# Designing a nanobody against a YdhG-like domain-containing protein

The target, a YdhG-like domain-containing protein: MVDKTTDRQAEPRLLSGGNPQIAKGEGDGPVQAYIAAMPGWKSEVGRRLDGLIMRTVPDAHKAVKWNSPLYGMKGDGWFLGIHCFNKYIKVAFFRGAGLKPVPSGESKTAETRYFHIHEEDEIDEAQFTEWVKQASLLPGEKM

The starting nanobody, numbered sequentially along the chain: QVQLQESGGGLVQPGGSLRLSCAASGTISKRHVMGWYRQAPGKERELVASINVFFPDQYAESVEGRFTISRDNVKNTLYLQMNSLKPEDTAMYYCRDFKTDSWGQGTQVTVSS

The predicted pose of the binder on its target:
Amino acid sequence: MVDKTTDRQAEPRLLSGGNPQIAKGEGDGPVQAYIAAMPGWKSEVGRRLDGLIMRTVPDAHKAVKWNSPLYGMKGDGWFLGIHCFNKYIKVAFFRGAGLKPVPSGESKTAETRYFHIHEEDEIDEAQFTEWVKQASLLPGEKM
Amino acid sequence: QVQLQESGGGLVQPGGSLRLSCAASGTISKRHVMGWYRQAPGKERELVASINVFFPDQYAESVEGRFTISRDNVKNTLYLQMNSLKPEDTAMYYCRDFKTDSWGQGTQVTVSS
Repeated sequence: MVDKTTDRQAEPRLLSGGNPQIAKGEGDGPVQAYIAAMPGWKSEVGRRLDGLIMRTVPDAHKAVKWNSPLYGMKGDGWFLGIHCFNKYIKVAFFRGAGLKPVPSGESKTAETRYFHIHEEDEIDEAQFTEWVKQASLLPGEKM
Repeated sequence: QVQLQESGGGLVQPGGSLRLSCAASGTISKRHVMGWYRQAPGKERELVASINVFFPDQYAESVEGRFTISRDNVKNTLYLQMNSLKPEDTAMYYCRDFKTDSWGQGTQVTVSS
């Protein structure tokens, strides 16, 4: 007599908004674990964003802190973060007020601006790449 | 360095409410990322809620809609409002400041039966 089902396997827990819970860590490994755990359509978008960021700024350092992928320049803090919500992905430009054009998503801080990506959106890769390039040249957020 | 002290735990009936407080003895700013963790006997410490100026407050799925994290920067205090408590919420609750990686000593929450 075969035993009944056991829980198939542990998957990363999702926090409110469907944001993956990934242990804090430096480097590509934790970031790739986050991207793989992103729900549904968001995982492919996460891979695409990571690729665009690293192609644009090959020297960027990445980490997961806060259950969020962060990208920054060594010794200069973070310029970009990614966070999942139920209906969209939020990209934070921590110095977004200094970008041309300024990303439209306002924040509660003077400098941070957001770029939101919904399932039906076509991502303007040229615009995103230009923002990443500009952001990488500004002083980062020392969270 | 920030020193943290939790309070407000206790024994409560299922469906009840408690408000946990975490007093910080060092200067914290609204940019400090802080959170609440819990640990039941024999289990690993798990994130319950966190507060961050850059991203929305985060909650474990099991507490979403029932628990609310907040912070009073004048009093230098982090709060966790816990409503609709369940026996599964029984645990030692810890406050954490992520910037300094500081932990409090914990406060026990027990939801009867």

Every structure and outcome here comes from a computer prediction of the interface, not from a laboratory experiment.

## CDR2 and its supporting residues

With F54->I and F98->Y, is predicted binding tightened or loosened? Loosened, by the look of it, so the starting design remains the incumbent. In CDR2, F54 lies against the target's F94, E141 and M143. Isoleucine keeps the backbone hydrogen bond to target Y114 but loses E141, while Y98 in CDR3 meets target W66 just as phenylalanine does. The smaller side chain at 54 may fill its site less well, though either replacement could be responsible.

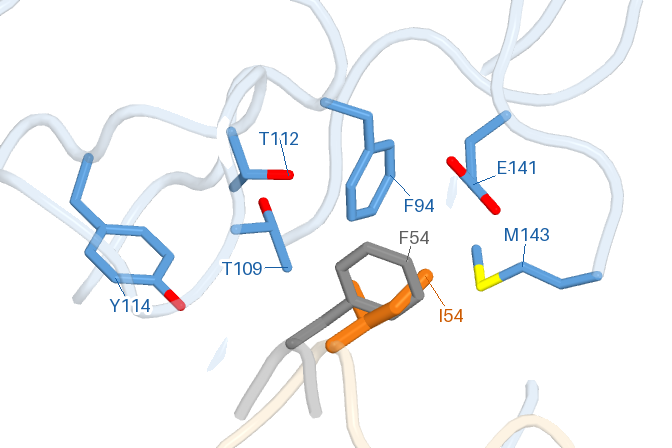
F54->I near target F94, Y114, E141 and M143, with the old side chain gray, the new one orange and target residues blue. Here and below, any dashes link polar atoms that lie close in one sampled model; the text counts only contacts that most of the models share.

How would you characterise the predicted outcome of M34->Y? Binding is essentially unchanged, and the incumbent stays. Neither side chain at this CDR1 position makes lasting contact with the target, so the added ring has nothing to offer the interface.

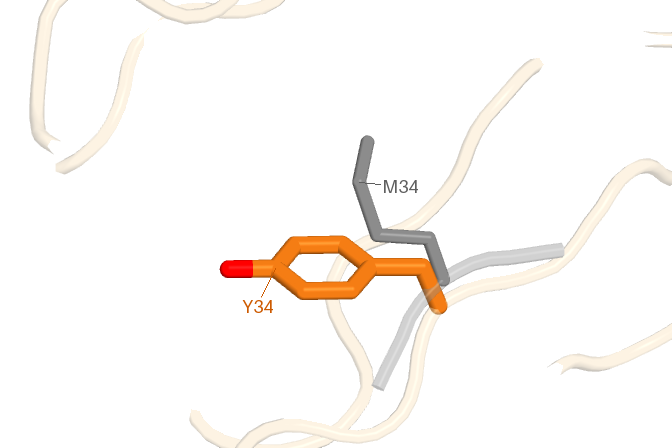
M34->Y, with no target residue close enough to draw.

Which word fits the predicted binding of the V53->W, F55->L variant, stronger or weaker? Much weaker, and it is dropped. In the incumbent, V53 only grazes target T109 and Y114, while F55 rests on target S68, G81, H83 and A92. The variant has no reliable placement, so its contacts cannot be read. Tryptophan may crowd the loop, or leucine may be a poor substitute for the flat ring.

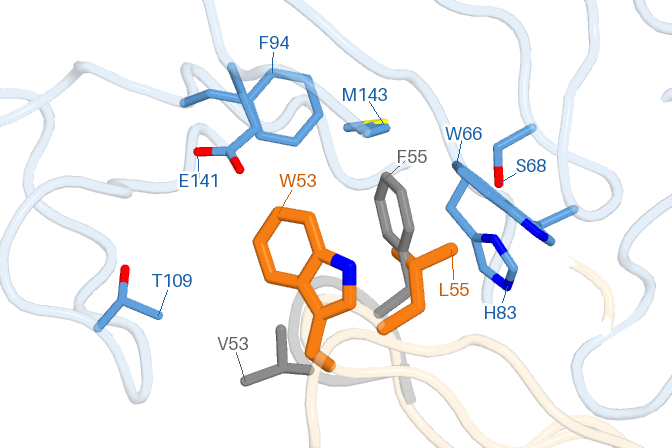
V53->W and F55->L, with target W66, S68, H83, F94 and T109.

Does I51->F leave the binder's predicted affinity intact? Yes, it is about the same, and the incumbent stands. I51 has no persistent target contact, and phenylalanine merely brushes target K108. Binder P56 and K99 pick up contacts with target K90 and M143, respectively, without evident benefit.

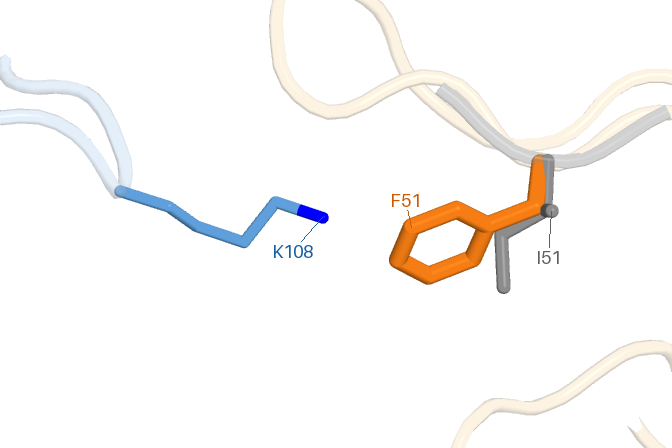
I51->F beside target K108.

## CDR3 and the tip of CDR2

Could F98->L with K99->Q cost the binder some of its grip? No, the predicted grip tightens, and this variant becomes the incumbent. Leucine preserves the contact with target W66, so position 98 does not need a ring. K99 has no stable partner, whereas Q99 lies against target M143 and hydrogen bonds to its backbone. That new attachment is a plausible source of the gain, although neither replacement is tried alone.

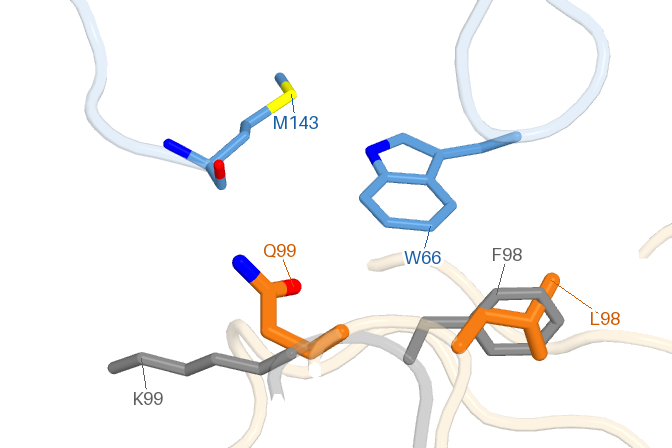
F98->L and K99->Q, with target W66 and M143.

Is the binder predicted to bind better with F55->T? No, worse, so phenylalanine stays. In the incumbent its ring covers target G81, H83, K90 and A92, while threonine only skims target W66, S68 and H83. Small gains by other binder residues do not compensate. This single replacement suggests that the patch needs a broad, nonpolar side chain.

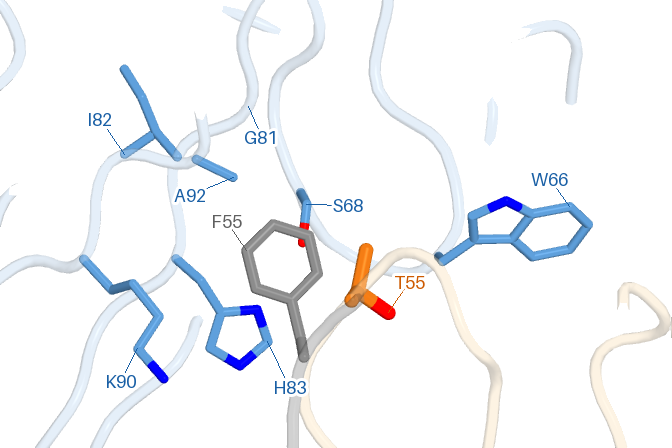
F55->T among target W66, S68, G81, H83, K90 and A92.

With F54->D and F55->Y, does the modelled binding tighten or loosen? It loosens sharply, and the variant is discarded. Both phenylalanines anchor the incumbent, and with them replaced no dependable binding arrangement emerges. Aspartate would bring a negative charge beside the target's nonpolar F94 and M143 and acidic E141. Tyrosine's hydroxyl might also fit poorly near target G81 and A92, but the two effects cannot be separated.

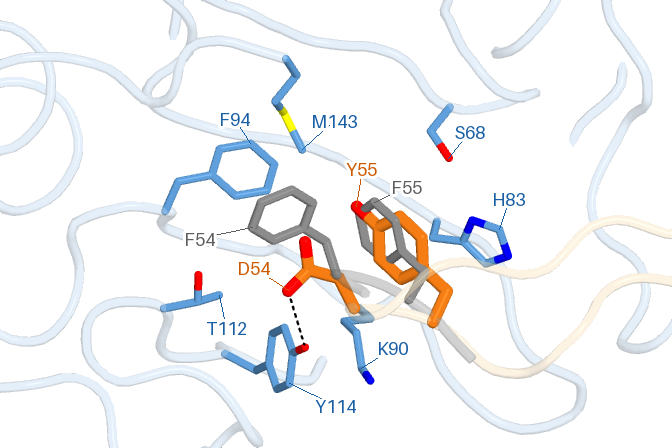
F54->D and F55->Y, with target H83, K90, F94, Y114 and M143.

## Along CDR2 and across to CDR1

How would you describe the predicted effect of Y59->N? Binding is impaired, and the incumbent is kept. Y59 forms a backbone-to-backbone hydrogen bond with target S16. Asparagine loses it, although its backbone still bonds to the serine in another way. Binder Q58 and E64 also lose contacts with S16, and R31 loses its salt bridge to target E141. The side chain may matter indirectly, by holding the backbone in position for pairing.

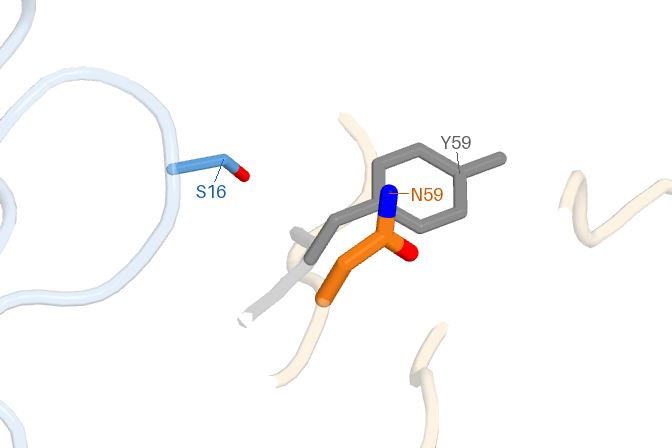
Y59->N next to target S16.

Is the V33->I, F54->R variant predicted to be stronger or weaker? Far weaker, so it goes no further. In the incumbent, V33 touches target W66 and F54 occupies the patch around target F94 and M143. The variant cannot be placed with any certainty. A charged arginine on that largely nonpolar patch is the likelier culprit, since every variant lacking F54 has fared poorly, but the extra bulk of I33 could contribute.

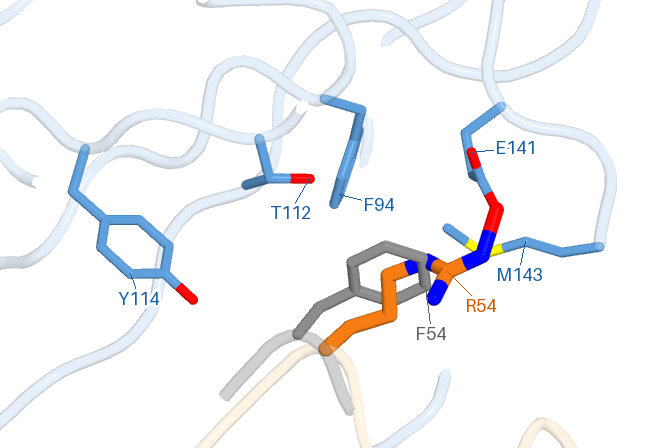
F54->R, with target F94, T112, Y114, E141 and M143.

Does the computed affinity survive Q58->E intact? No, it drops, and glutamine is retained. Q58 sits against target L15 and H83 and hydrogen bonds to target S16, N19 and H83. Glutamate keeps L15 and the bonds to N19 and H83, but loses S16 and the close fit against H83. Binder R31 and Q99 also lose polar links. Since the two side chains are nearly the same shape, a partly buried negative charge is a reasonable suspect.

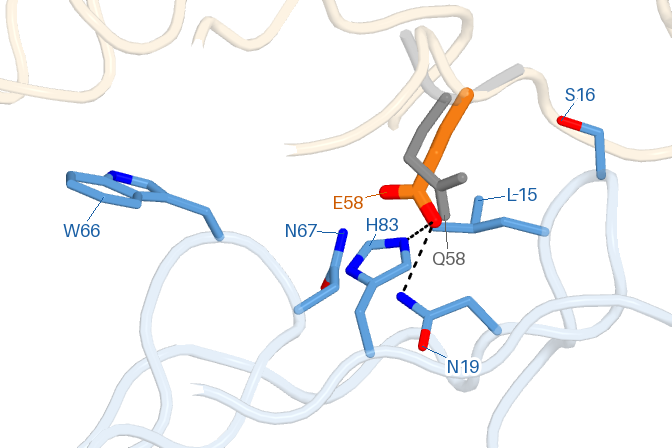
Q58->E among target L15, S16, N19 and H83.

Could Q58->Y with Y59->N weaken the binder's hold? Yes, the predicted hold loosens, and the incumbent remains. The binder shifts on the target, leaving Y58 in glancing contact with target N67 and N59 without a steady partner. Binder L47 and E64 also let go of target L15 and S16. Because Y59->N is harmful alone, the loss cannot be pinned on the new tyrosine.

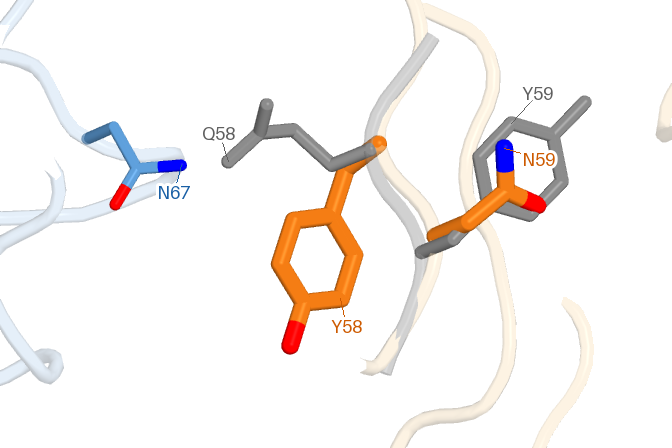
Q58->Y and Y59->N near target N67, with the old binder laid onto the new pose.

Does the modelled binding get better with R31->K and V53->F? No, it is about the same, and neither is adopted. Lysine preserves arginine's salt bridge to target E141, as its positive charge allows. Phenylalanine turns valine's faint contact with target T109 into a firmer one. Position 53 can therefore accommodate a ring, though this pair earns nothing from it.

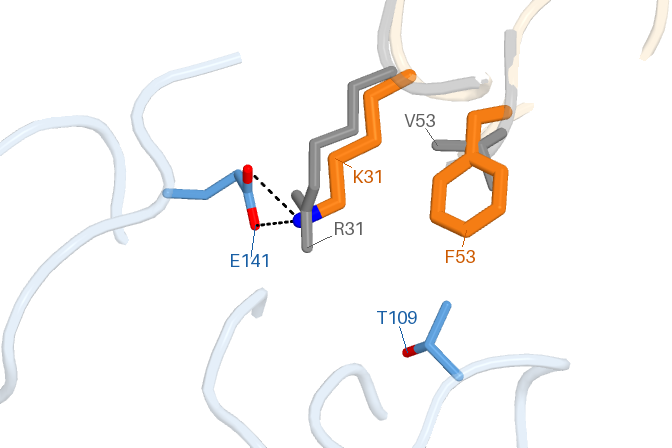
R31->K and V53->F, with target E141 and T109.

With Q58->D, is predicted binding tighter or looser? Looser, it appears, so the incumbent holds. Aspartate still touches target L15 and hydrogen bonds to target H83, but it loses glutamine's bonds to target S16 and N19 and no longer lies snugly against H83. Both acids have now fared poorly here, which suggests that negative charge is unwelcome beside the nonpolar L15.

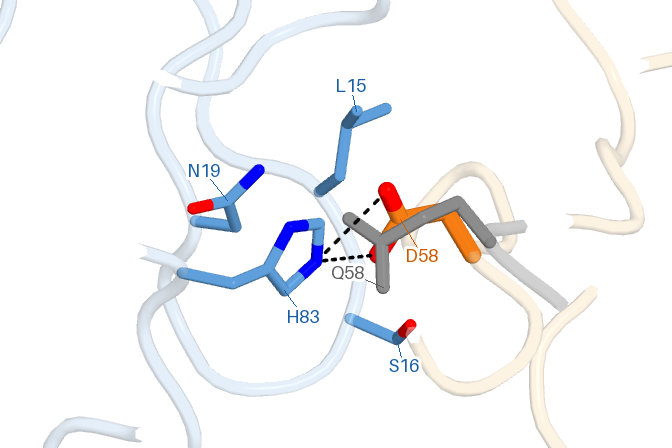
Q58->D among target L15, S16, N19 and H83.

How would you sum up the predicted outcome of R31->L with Y59->D? Binding is impaired, and the variant is set aside. Leucine cannot form the salt bridge to target E141, and D59 loses the backbone bonds to target S16. The binder shifts, with F55 leaving target G81 and K90. Either replacement may contribute, but aspartate resembles asparagine in being short and poorly suited to an extended strand.

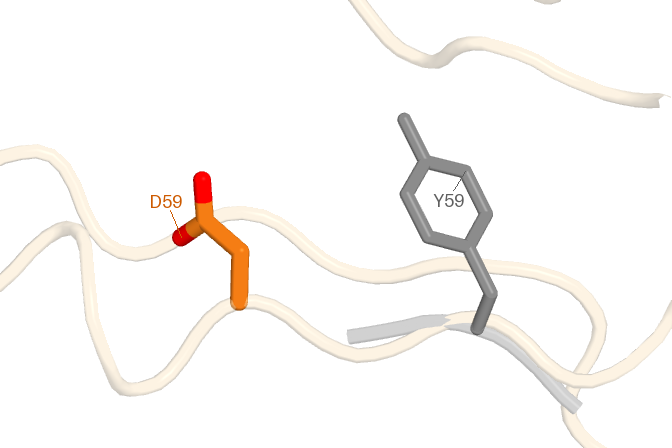
Y59->D, with the old binder laid onto the new pose and no target residue close enough to draw.

Is predicted binding stronger or weaker for the P56->Q, Y59->R variant? Neither, it is about equal, and the incumbent stays. Q56 keeps proline's contact with target F85, adds target H83 and hydrogen bonds to the backbone of target S16. R59 preserves tyrosine's backbone bonds to S16, although binder E64 loses touch with that serine. Position 59 thus seems to need a residue that supports the pairing, which need not be aromatic.

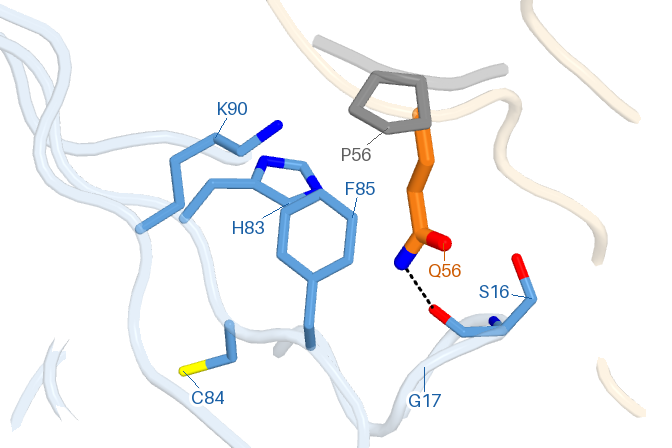
P56->Q, with target S16, G17, H83, F85 and K90.

## Where CDR2 and CDR3 face the target

Does P56->G leave the expected affinity intact? In fact it rises greatly, and this variant becomes the incumbent. Glycine gives up proline's contact with target F85. Elsewhere, binder F55 gains target S68, the backbone of L98 hydrogen bonds to target W66, and Q99 settles against that tryptophan. The R31 salt bridge and Q58's bonds to target S16 disappear. This exchange of contacts hardly explains so large a gain. Glycine may permit a backbone turn that seats the neighbouring phenylalanines better.

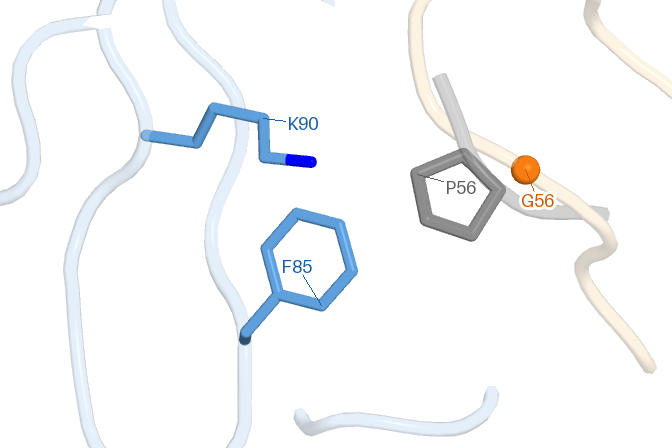
P56->G near target F85 and K90.

Could T100->S cost the binder some grip? No, the predicted grip stays much as before, so threonine is kept. Neither side chain at this CDR3 position engages the target consistently. Binder Q58 regains a hydrogen bond to the backbone of target S16, while D101 loses a salt bridge to target K24, with no clear net effect.

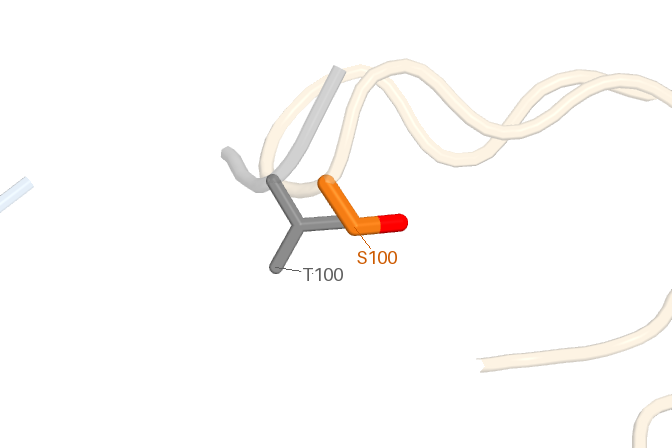
T100->S, with no target residue close enough to draw.

Is the binder expected to bind better with N52->W and Q58->L? Yes, better, and this variant becomes the incumbent. N52 only grazes target W66, whereas tryptophan spreads over both W66 and M143. Leucine gives up glutamine's hydrogen bond to target N19 but keeps target L15 and H83 and adds N67. Binder R31 regains its bridge to target E141, while also approaching the like-charged target R95. Fuller nonpolar contact probably explains the gain, though the credit cannot be divided. Evidently position 58 can do without side-chain hydrogen bonds.

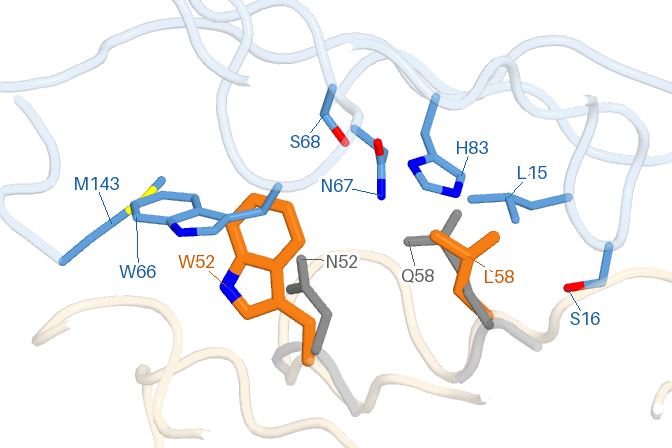
N52->W and Q58->L, with target L15, W66, N67, H83 and M143.

## The interface as a whole

The best design carries N52->W, P56->G, Q58->L, F98->L and K99->Q. It is predicted to bind far better than the starting design, with a confidently modelled interface.

Its sequence is: QVQLQESGGGLVQPGGSLRLSCAASGTISKRHVMGWYRQAPGKERELVASIWVFFGDLYAESVEGRFTISRDNVKNTLYLQMNSLKPEDTAMYYCRDLQTDSWGQGTQVTVSS

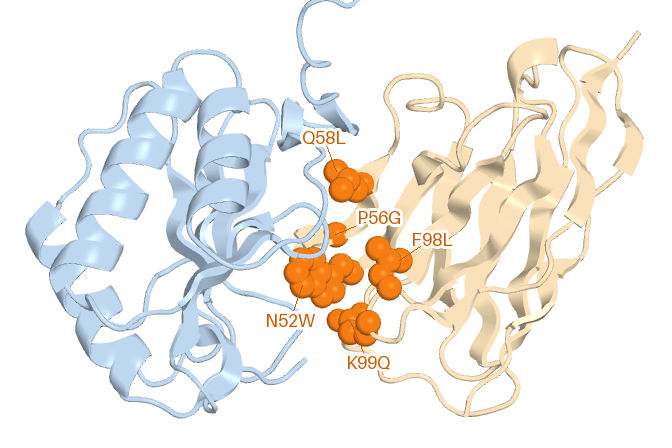
The final complex, with the target pale blue, the binder pale orange and side chains that differ from the start shown as orange spheres.

The predictions favor an interface built around CDR2. Binder F54 covers the target's F94, E141 and M143, while F55 covers the patch around target G81, H83, K90 and A92. Glycine directly after these rings gives the largest predicted gain from any single replacement. Target W66 is best surrounded by the binder's V33, W52, L98 and Q99, with the large ring at 52 also reaching target M143.

On the other side, the predictions favor an uncharged side chain at binder position 58, leucine in the best design, against target L15 and H83. Position 59 should preserve backbone pairing with target S16, as tyrosine and arginine do. A positive residue at binder position 31 suits target E141, though that salt bridge appears dispensable.

The predictions disfavor acids at binder position 58, short polar residues at 59 and threonine at 55. Every variant that replaces either CDR2 phenylalanine is predicted to bind less well, so charge at 54 and loss of the ring at 55 are best avoided. The replacements tried at the peripheral binder positions 34, 51 and 100 make little difference.